Reading an antibody interface on a RelE family toxin

The surface this antibody Fv covers is a group of strands and their neighbouring loops, where hydrophobic side chains lie among charged ones and exposed backbone offers hydrogen bonds. It belongs to a RelE family toxin of a type II toxin-antitoxin system from Pseudomonadota.

Target sequence: MSRSDRFRIAEKLEQLGRNPDDSSLDIKKLEGEPYFRLRVGNWRIIFERHDVVKIIAVEKIKPRGDAYK

Starting design: VH: EVKLDETGGGLVQPGRPMKLSCVASGFKIRGSFMNWVRQSPEKGLEWVAQIWQIDDETETYYSDSVKGRFTISRDDSKSSVYLQMNNLRAEDMGIYYCTSSKFRKFYWGQGTLVTVSA VL: DVVMTQTPLSLPVSLGDQASISCRSSQSLDIPGFANNLHWYLQKPGQSPKLLIYKVSNRASGVPDRFSGSGSGTDFTLKISRVEAEDLGVYFCSQSLFHPETFGGGTKLEIK

Backbone model:
């Protein structure tokens, strides 16, 4: 992970923590579970939302994988 | 309740293929990060491959040591994950675990032994 | 990849002793405002690894309170306040925050 990617990811995570409904964030709900994916360039941040207690829990930071046929 | 059962290991000659299977029960694999992790005396625990799905897209990941030789796949109707291992080498020898991570829960199967010997 | 370094490699103890195992990551696992994804496993002879502690300090279901985890950044510690025979085996730390997940080399807890 490049230095610039680390800074960009950190900036987006700060925005996510402030307002997880921010329409400028590239967020998608993952199927079957309360996981969400925040896209930052070629990176995926996998996280959970706990709206009642207002907690965001980052589970994983990973690059784009290979397409599965 | 939650269980991962690996099969398919055994003795194989270098350069030959082998296919591992993992059957999951007690949860749906479609929404989980499904992995193969191997364990050897020389390298310890080493992540090998992952398959996961977001919406209609499924992505796979491989460690550099196996990329191009191993293929991870999934059959949701059989609740199963597979690892096709081609052109096996001595360094691939070890116990292969099927693993899943979901909601602070980390599941490991019992492992299946892969021995690579001439 | 994040390299996880464990010390000691072997930890001989008497039953009832306190034990302490260190894990260091090659880069910080802190995300400001979020929990660290650093975990501990115990592998008993002939078994697969079993989750012991997740996200630094949270005990997995059924894990006794004599096990505790602490740490942040790059330095993490697992402590066992009173070692029992069922605690013997190899302990691994792992990180799951940055892809790919990586594991420490293990610490063998054994009777001296």
């Amino acid at each position: 992970m490049s230095r610039s990617d680390r800074f960009r990811i950190a900036e987006k995570l700060e925005q996510l923590g402030r307002n997880p409904d921010d329409s400028s964030l590239d967020i998608k709900k993952l199927e079957g579970e309360p996981y969400f994916r925040l896209r930052v360039g070629n990176w995926r941040i996998i996280f959970e939302r706990h709206d009642v207690v207002k907690i965001i829990a980052v589970e994983k930071i990973k690059p784009r994988g290979d397409a599965y046929k | 309740e939650v269980k991962l059962d690996e099969t398919g290991g055994g003795l194989v000659q270098p350069g030959r293929p082998m296919k591992l299977s993992c059957v999951a029960s007690g949860f749906k694999i479609r929404g989980s990060f499904m992995n193969w992790v191997r364990q050897s005396p020389e390298k310890g625990l080493e992540w090998v491959a992952q398959i996961w799905q977001i919406d209609d897209e499924t992505e796979t990941y491989y460690s550099d040591s196996v990329k191009g030789r191993f293929t991870i796949s999934r059959d949701d109707s059989k609740s199963s994950v597979y690892l096709q291992m081609n052109n096996l080498r001595a360094e691939d020898m070890g116990i292969y675990y099927c693993t899943s991570s979901k909601f602070r829960k980390f599941y490991w199967g019992q492992g299946t032994l892969v021995t690579v010997s001439a | 990849d994040v390299v996880m370094t464990q010390t000691p490699l072997s930890l001989p103890v008497s039953l009832g002793d306190q034990a302490s195992i260190s894990c260091r990551s090659s880069q910080s696992l802190d995300i400001p405002g979020f929990a660290n994804n650093l975990h501990w496993y115990l592998q008993k002879p002939g078994q697969s690894p079993k989750l012991l502690i997740y996200k630094v300090s949270n005990r997995a279901s059924g894990v006794p309170d004599r096990f505790s985890g602490s740490g942040s950044g790059t330095d993490f510690t697992l402590k066992i306040s009173r070692v029992e025979a069922e605690d013997l085996g190899v302990y691994f730390c792992s990180q799951s925050l940055f892809h790919p997940e990586t594991f420490g080399g293990g610490t063998k807890l054994e009777i001296k």

The prefixes H: and L: mark the antibody's heavy and light chains, and unprefixed residues are the toxin's. Numbering is sequential along each chain. All structures and effects on binding here are computed, not measured.

Round 1 puts valine in place of H:Phe103, in CDR-H3, and is predicted to preserve binding. Both residues rest against Pro34, Tyr35 and Glu48 and hydrogen-bond to Tyr35 through their backbone, so the aromatic ring seems dispensable. With no gain, the starting design stays.

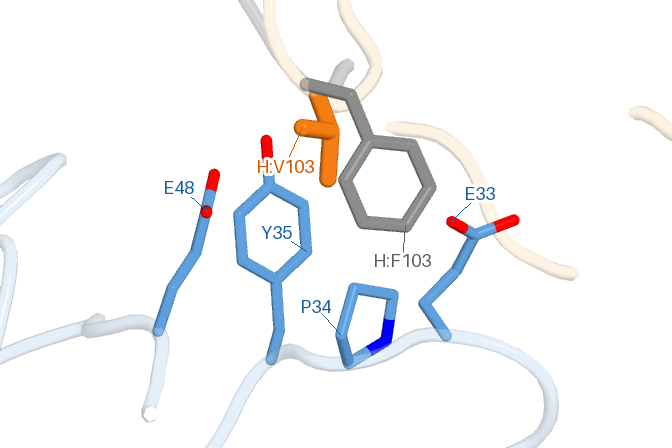
Valine in place of H:Phe103 near Pro34, Tyr35 and Glu48, with the old side chain gray, the new one orange and target residues blue. Here and below, any dashes link polar atoms that lie close in one sampled model; the text counts only contacts that most of the models share.

Round 2 tries leucine in place of H:Lys102 and threonine in place of L:Leu97, which together weaken the modelled association. In CDR-H3, leucine touches Tyr35 but gives up lysine's salt bridge to Glu33. In CDR-L3, threonine keeps the backbone hydrogen bond with Ile61 but no longer packs against it. Either loss could be responsible, and neither substitution is kept.

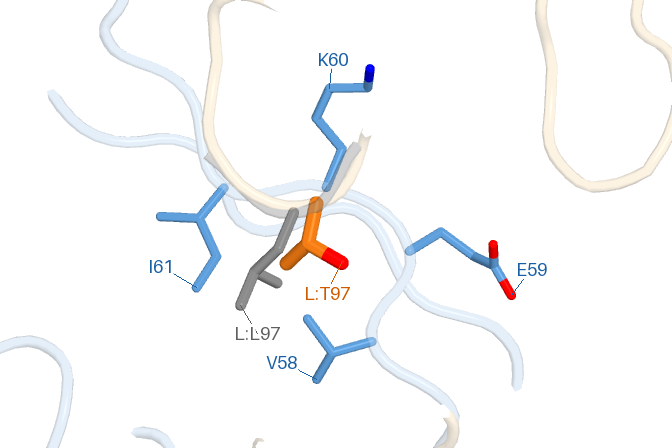
Threonine in place of L:Leu97, beside the stretch from Val58 to Ile61.

Round 3, with glutamine in place of H:Ile54 and arginine in place of L:Asn37, reads as a large loss in predicted affinity. The isoleucine, in CDR-H2, touches Leu30, while the asparagine, in CDR-L1, hydrogen-bonds to the backbone of Val58 and Glu59. Arginine may be too long for that role, but the variant cannot be placed reliably, so the cause stays open. The pair is dropped.

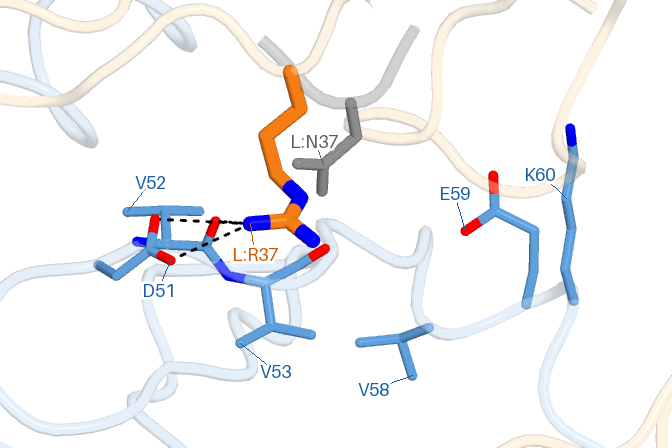
Arginine in place of L:Asn37, shown with Val58, Glu59 and Lys60.

Round 4 combines valine in place of H:Phe103 with leucine in place of L:Ser96, and is classed as lowering predicted affinity. Its new contacts are uncertain. Since valine alone is tolerated, suspicion falls on the leucine, which may crowd CDR-L3 where serine's backbone bonds to Lys60. The starting design remains.

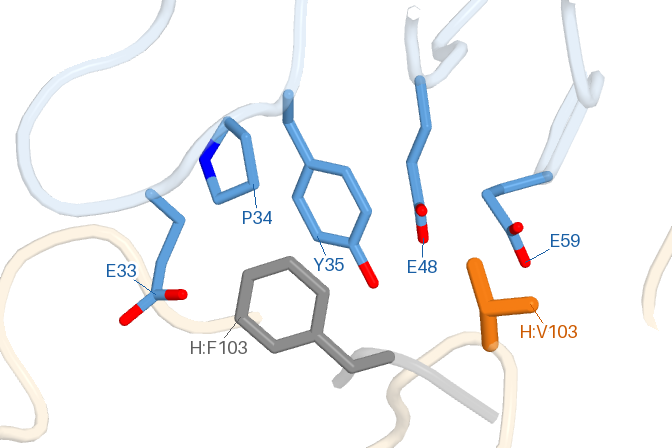
Valine in place of H:Phe103 near Pro34, Tyr35 and Glu48, with the variant laid onto the earlier design's pose.

Round 5 brings leucine in place of H:Ile54 and threonine in place of L:Phe98, and the prediction flags it as probably looser. The original residues lie against Leu30 and Ile61, respectively. A small polar threonine may cover Ile61 poorly, but there is no dependable structure to show it, and both substitutions are set aside.

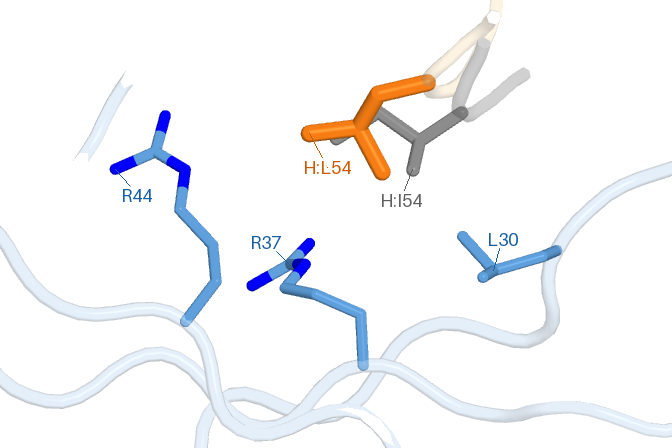
Leucine in place of H:Ile54, with Leu30, Arg37 and Arg44.

In round 6, valine in place of L:Phe34 with methionine in place of L:Leu97 is expected to lose to the best design so far. The CDR-L1 phenylalanine spans Ile56, Ala57 and Val58, and the leucine meets Ile61. Valine may be too short for that hydrophobic patch, though the variant's position is unresolved and the two effects cannot be separated. Neither goes forward.

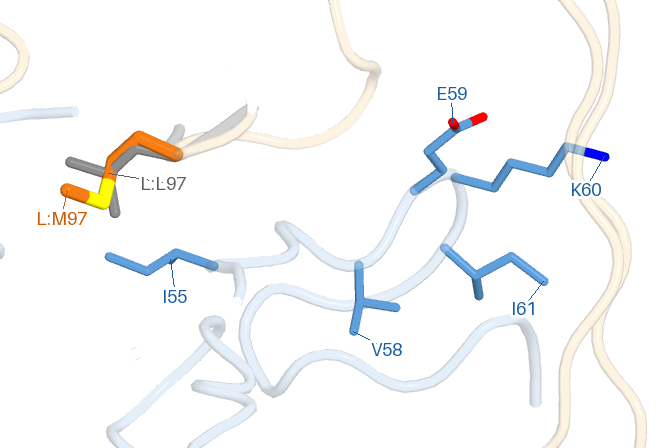
Methionine in place of L:Leu97, with Val58, Glu59, Lys60 and Ile61.

Round 7 engineers glycine in place of H:Phe103, which loosens predicted binding and is not kept. No trustworthy arrangement emerges. Unlike valine, glycine has no side chain to offer Pro34, Tyr35 and Glu48, and it makes loops more flexible, either of which could cost this design.

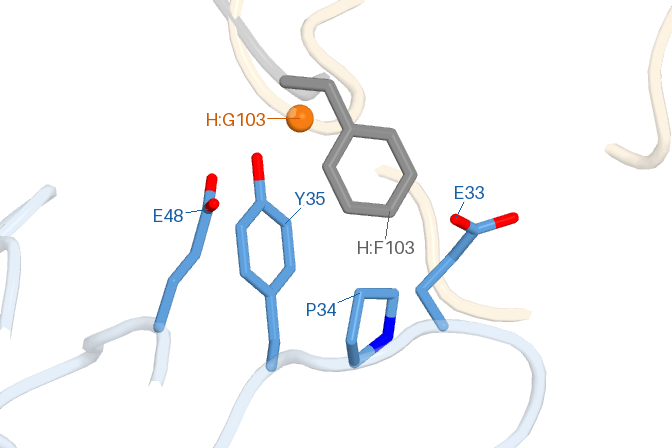
Glycine in place of H:Phe103 near Pro34, Tyr35 and Glu48, with the variant laid onto the earlier design's pose.

In round 8, tyrosine in place of L:Phe34 strengthens the modelled association. Where phenylalanine lies along Ile56 to Val58, tyrosine touches Ile56 and Gly17, hydrogen-bonds to the backbone of Leu13 and pairs backbone to backbone with Val58. Its hydroxyl plausibly lets one residue join a strand to a helix. Although L:Ile31 leaves Val58 and H:Arg74 loses a bond to Tyr68, this becomes the best design so far.

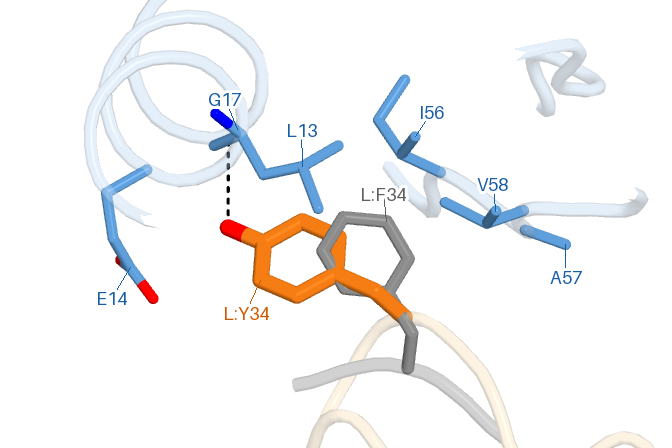
Tyrosine in place of L:Phe34, among Leu13, Gly17, Ile56 and Val58.

Round 9, with methionine in place of H:Ile54 and lysine in place of L:Gly33, reads as a gain in predicted affinity. The isoleucine by now sits against Arg37 and Arg44, and flexible methionine keeps both while reaching Ile46. The glycine only grazes Ile56, whereas lysine forms a salt bridge with Glu14. L:Tyr34 also bonds to Glu14, while L:Lys55 loses its salt bridge to Glu59. Neither substitution can be credited alone, and both are carried forward.

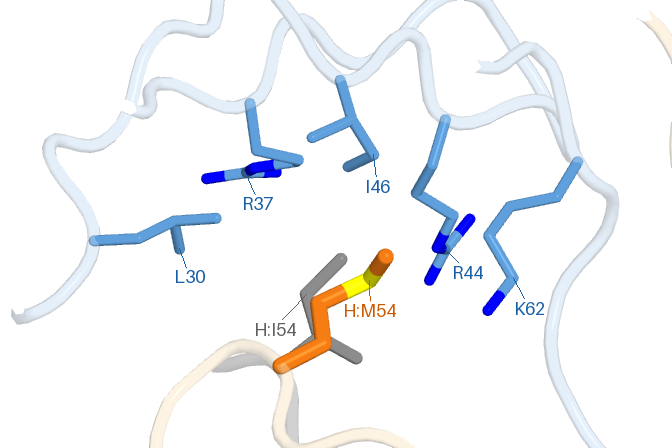
Methionine in place of H:Ile54, near Arg37, Arg44 and Ile46.

Round 10 puts phenylalanine in place of H:Trp52, a variant computed to enhance affinity. The smaller CDR-H2 ring retains Leu30 and Ile46 and adds Tyr35. H:Ile51 and H:Thr58 also regain contact with Tyr68, suggesting that less bulk lets the loop settle better. This is the new best design so far.

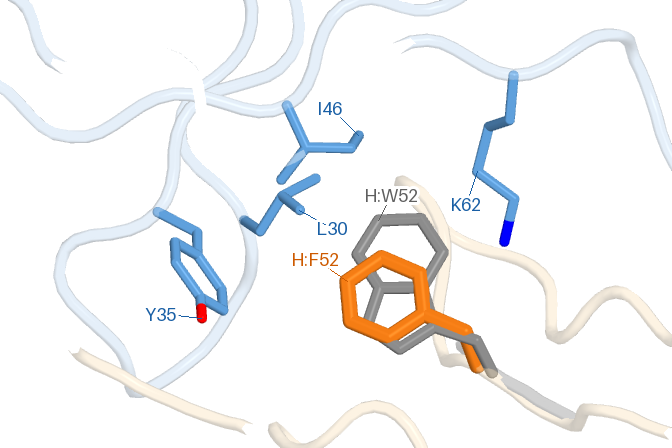
Phenylalanine in place of H:Trp52, with Leu30, Tyr35, Ile46 and Lys62.

Round 11 tries alanine in place of L:Ile31, which the prediction flags as probably looser. This CDR-L1 isoleucine now leans on Leu13, and alanine, apparently too short, holds no lasting contact. L:Pro32 picks up Ile61, but three heavy-chain residues lose contacts with Tyr68. Isoleucine stays.

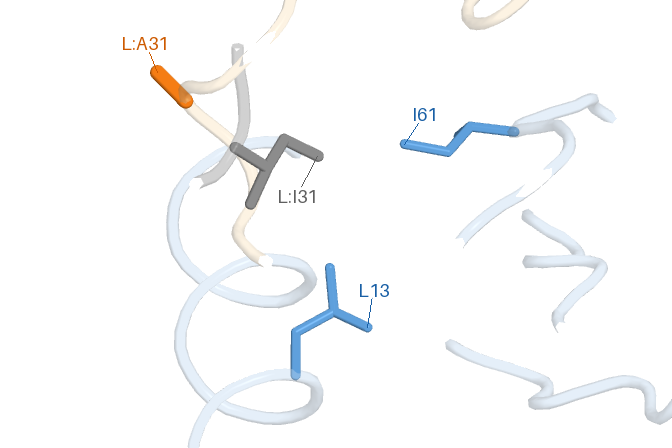
Alanine in place of L:Ile31, with Leu13 and Ile61.

Round 12 returns to glycine in place of H:Phe103, which is expected to tie with the best design so far. Packing against Pro34, Tyr35 and Glu48 disappears, but the backbone bond to Tyr35 survives. The contrast with round 7 suggests that the substitutions adopted since then make this side chain less necessary. A substitution's effect depends on the design that receives it. Phenylalanine is retained.

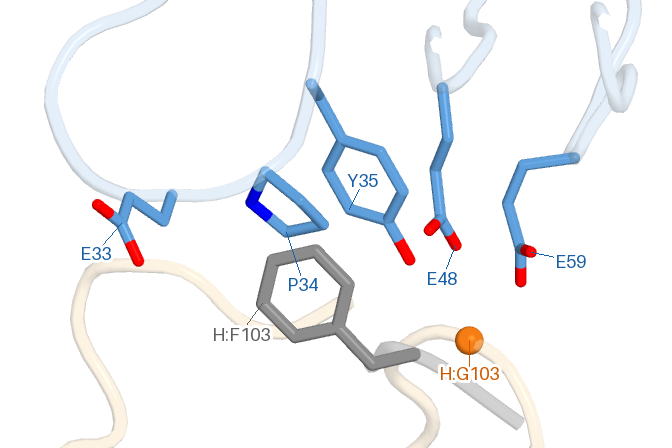
Glycine in place of H:Phe103, near Pro34, Tyr35 and Glu48.

Round 13 engineers alanine in place of H:Glu59, loosening predicted binding. The CDR-H2 glutamate lies against Gly65 and hydrogen-bonds to its backbone, while alanine makes no stable contact. H:Lys67 gains a salt bridge to Asp66, but H:Asp56 loses one to Lys28 and contacts with Tyr68 fall away. The glutamate, which is kept, seems to anchor this loop to the toxin's C-terminal tail.

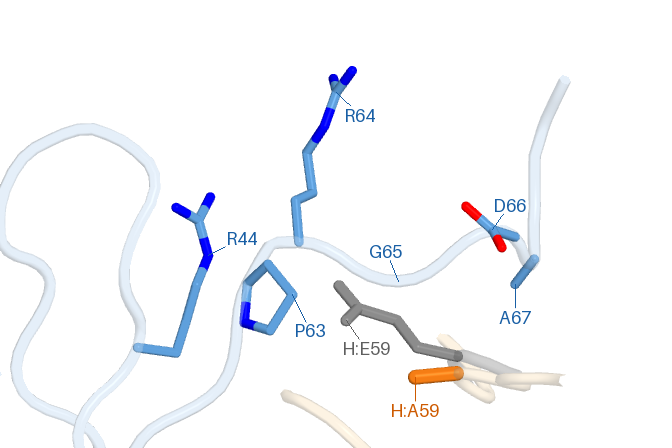
Alanine in place of H:Glu59, with Arg44 and the loop from Pro63 to Ala67.

In round 14, arginine in place of H:Glu59 greatly weakens the modelled association. The Gly65 contacts go again, and this time the antibody shifts, parting H:Gln50 from Lys62 and H:Phe33 from Glu59 and Lys60. New contacts elsewhere do not compensate. A positive charge near Arg44 and Arg64 could explain why arginine fares worse than alanine. It is discarded.

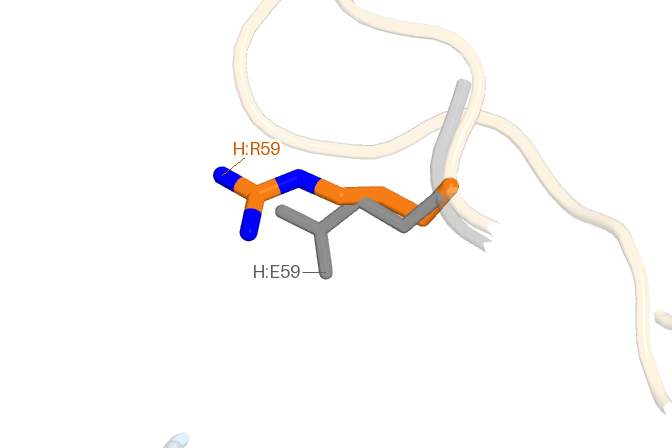
Arginine in place of H:Glu59, with the old binder laid onto the new pose and no target residue close enough to draw.

Round 15, with arginine in place of H:Gln50, reads as a large loss in predicted affinity. The CDR-H2 glutamine hydrogen-bonds to Lys62, whereas arginine pairs with the toxin's Glu59 in a shifted complex. H:Phe33 leaves Glu59 and Lys60, and H:Ile51 leaves Tyr68. Bulk and repulsion from Lys62 probably drive the move, and the new salt bridge does not repay it. Glutamine stays.

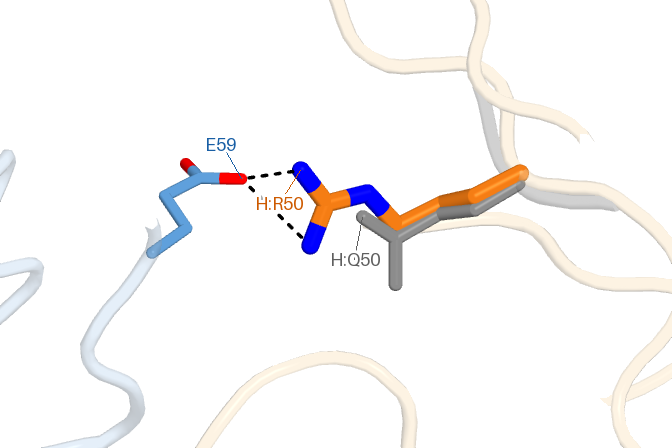
Arginine in place of H:Gln50 beside the toxin's Glu59, with the old binder laid onto the new pose.

The best design overall comes from round 10 and carries H:Phe52, H:Met54, L:Lys33 and L:Tyr34. It is predicted to bind far better than the start, with a confidently modelled interface.

Final design: VH: EVKLDETGGGLVQPGRPMKLSCVASGFKIRGSFMNWVRQSPEKGLEWVAQIFQMDDETETYYSDSVKGRFTISRDDSKSSVYLQMNNLRAEDMGIYYCTSSKFRKFYWGQGTLVTVSA VL: DVVMTQTPLSLPVSLGDQASISCRSSQSLDIPKYANNLHWYLQKPGQSPKLLIYKVSNRASGVPDRFSGSGSGTDFTLKISRVEAEDLGVYFCSQSLFHPETFGGGTKLEIK

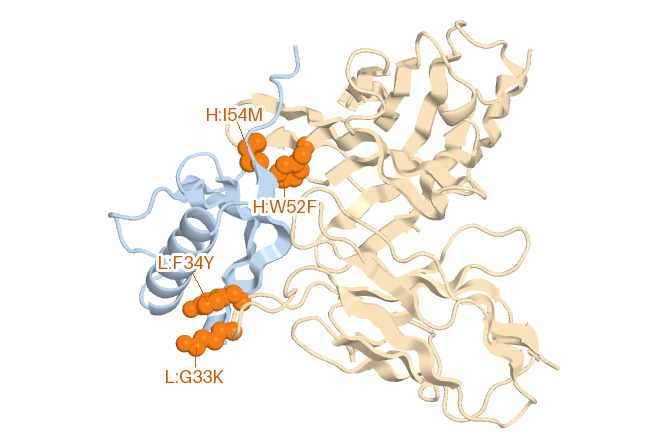
The whole final complex, with the target pale blue, the binder pale orange and side chains that differ from the start as orange spheres.

The predictions favor a binder that follows the toxin's exposed backbone from Val58 to Tyr68. L:Asn37, L:Leu97 and L:His99 hydrogen-bond to the strand, and H:Thr58 through H:Tyr61 hold the tail. Polar partners suit this stretch, with glutamine at H:50 facing Lys62 and glutamate at H:59 facing Gly65.

Around it, they favor phenylalanine over tryptophan at H:52, tyrosine at L:34 to reach the helix, and a sizeable hydrophobic residue at L:31 against Leu13. Methionine at H:54 and lysine at L:33, facing Ile46 and Glu14, are supported as a pair. H:103 is more forgiving, though glycine is tolerated only in the improved design.

They argue most strongly against arginine at H:50 or H:59, and also against trimming H:Glu59 or L:Ile31 to alanine. Changes at L:Asn37 and from L:Ser96 to L:Phe98 deserve caution, since every variant containing one loses predicted affinity, although none is tested alone.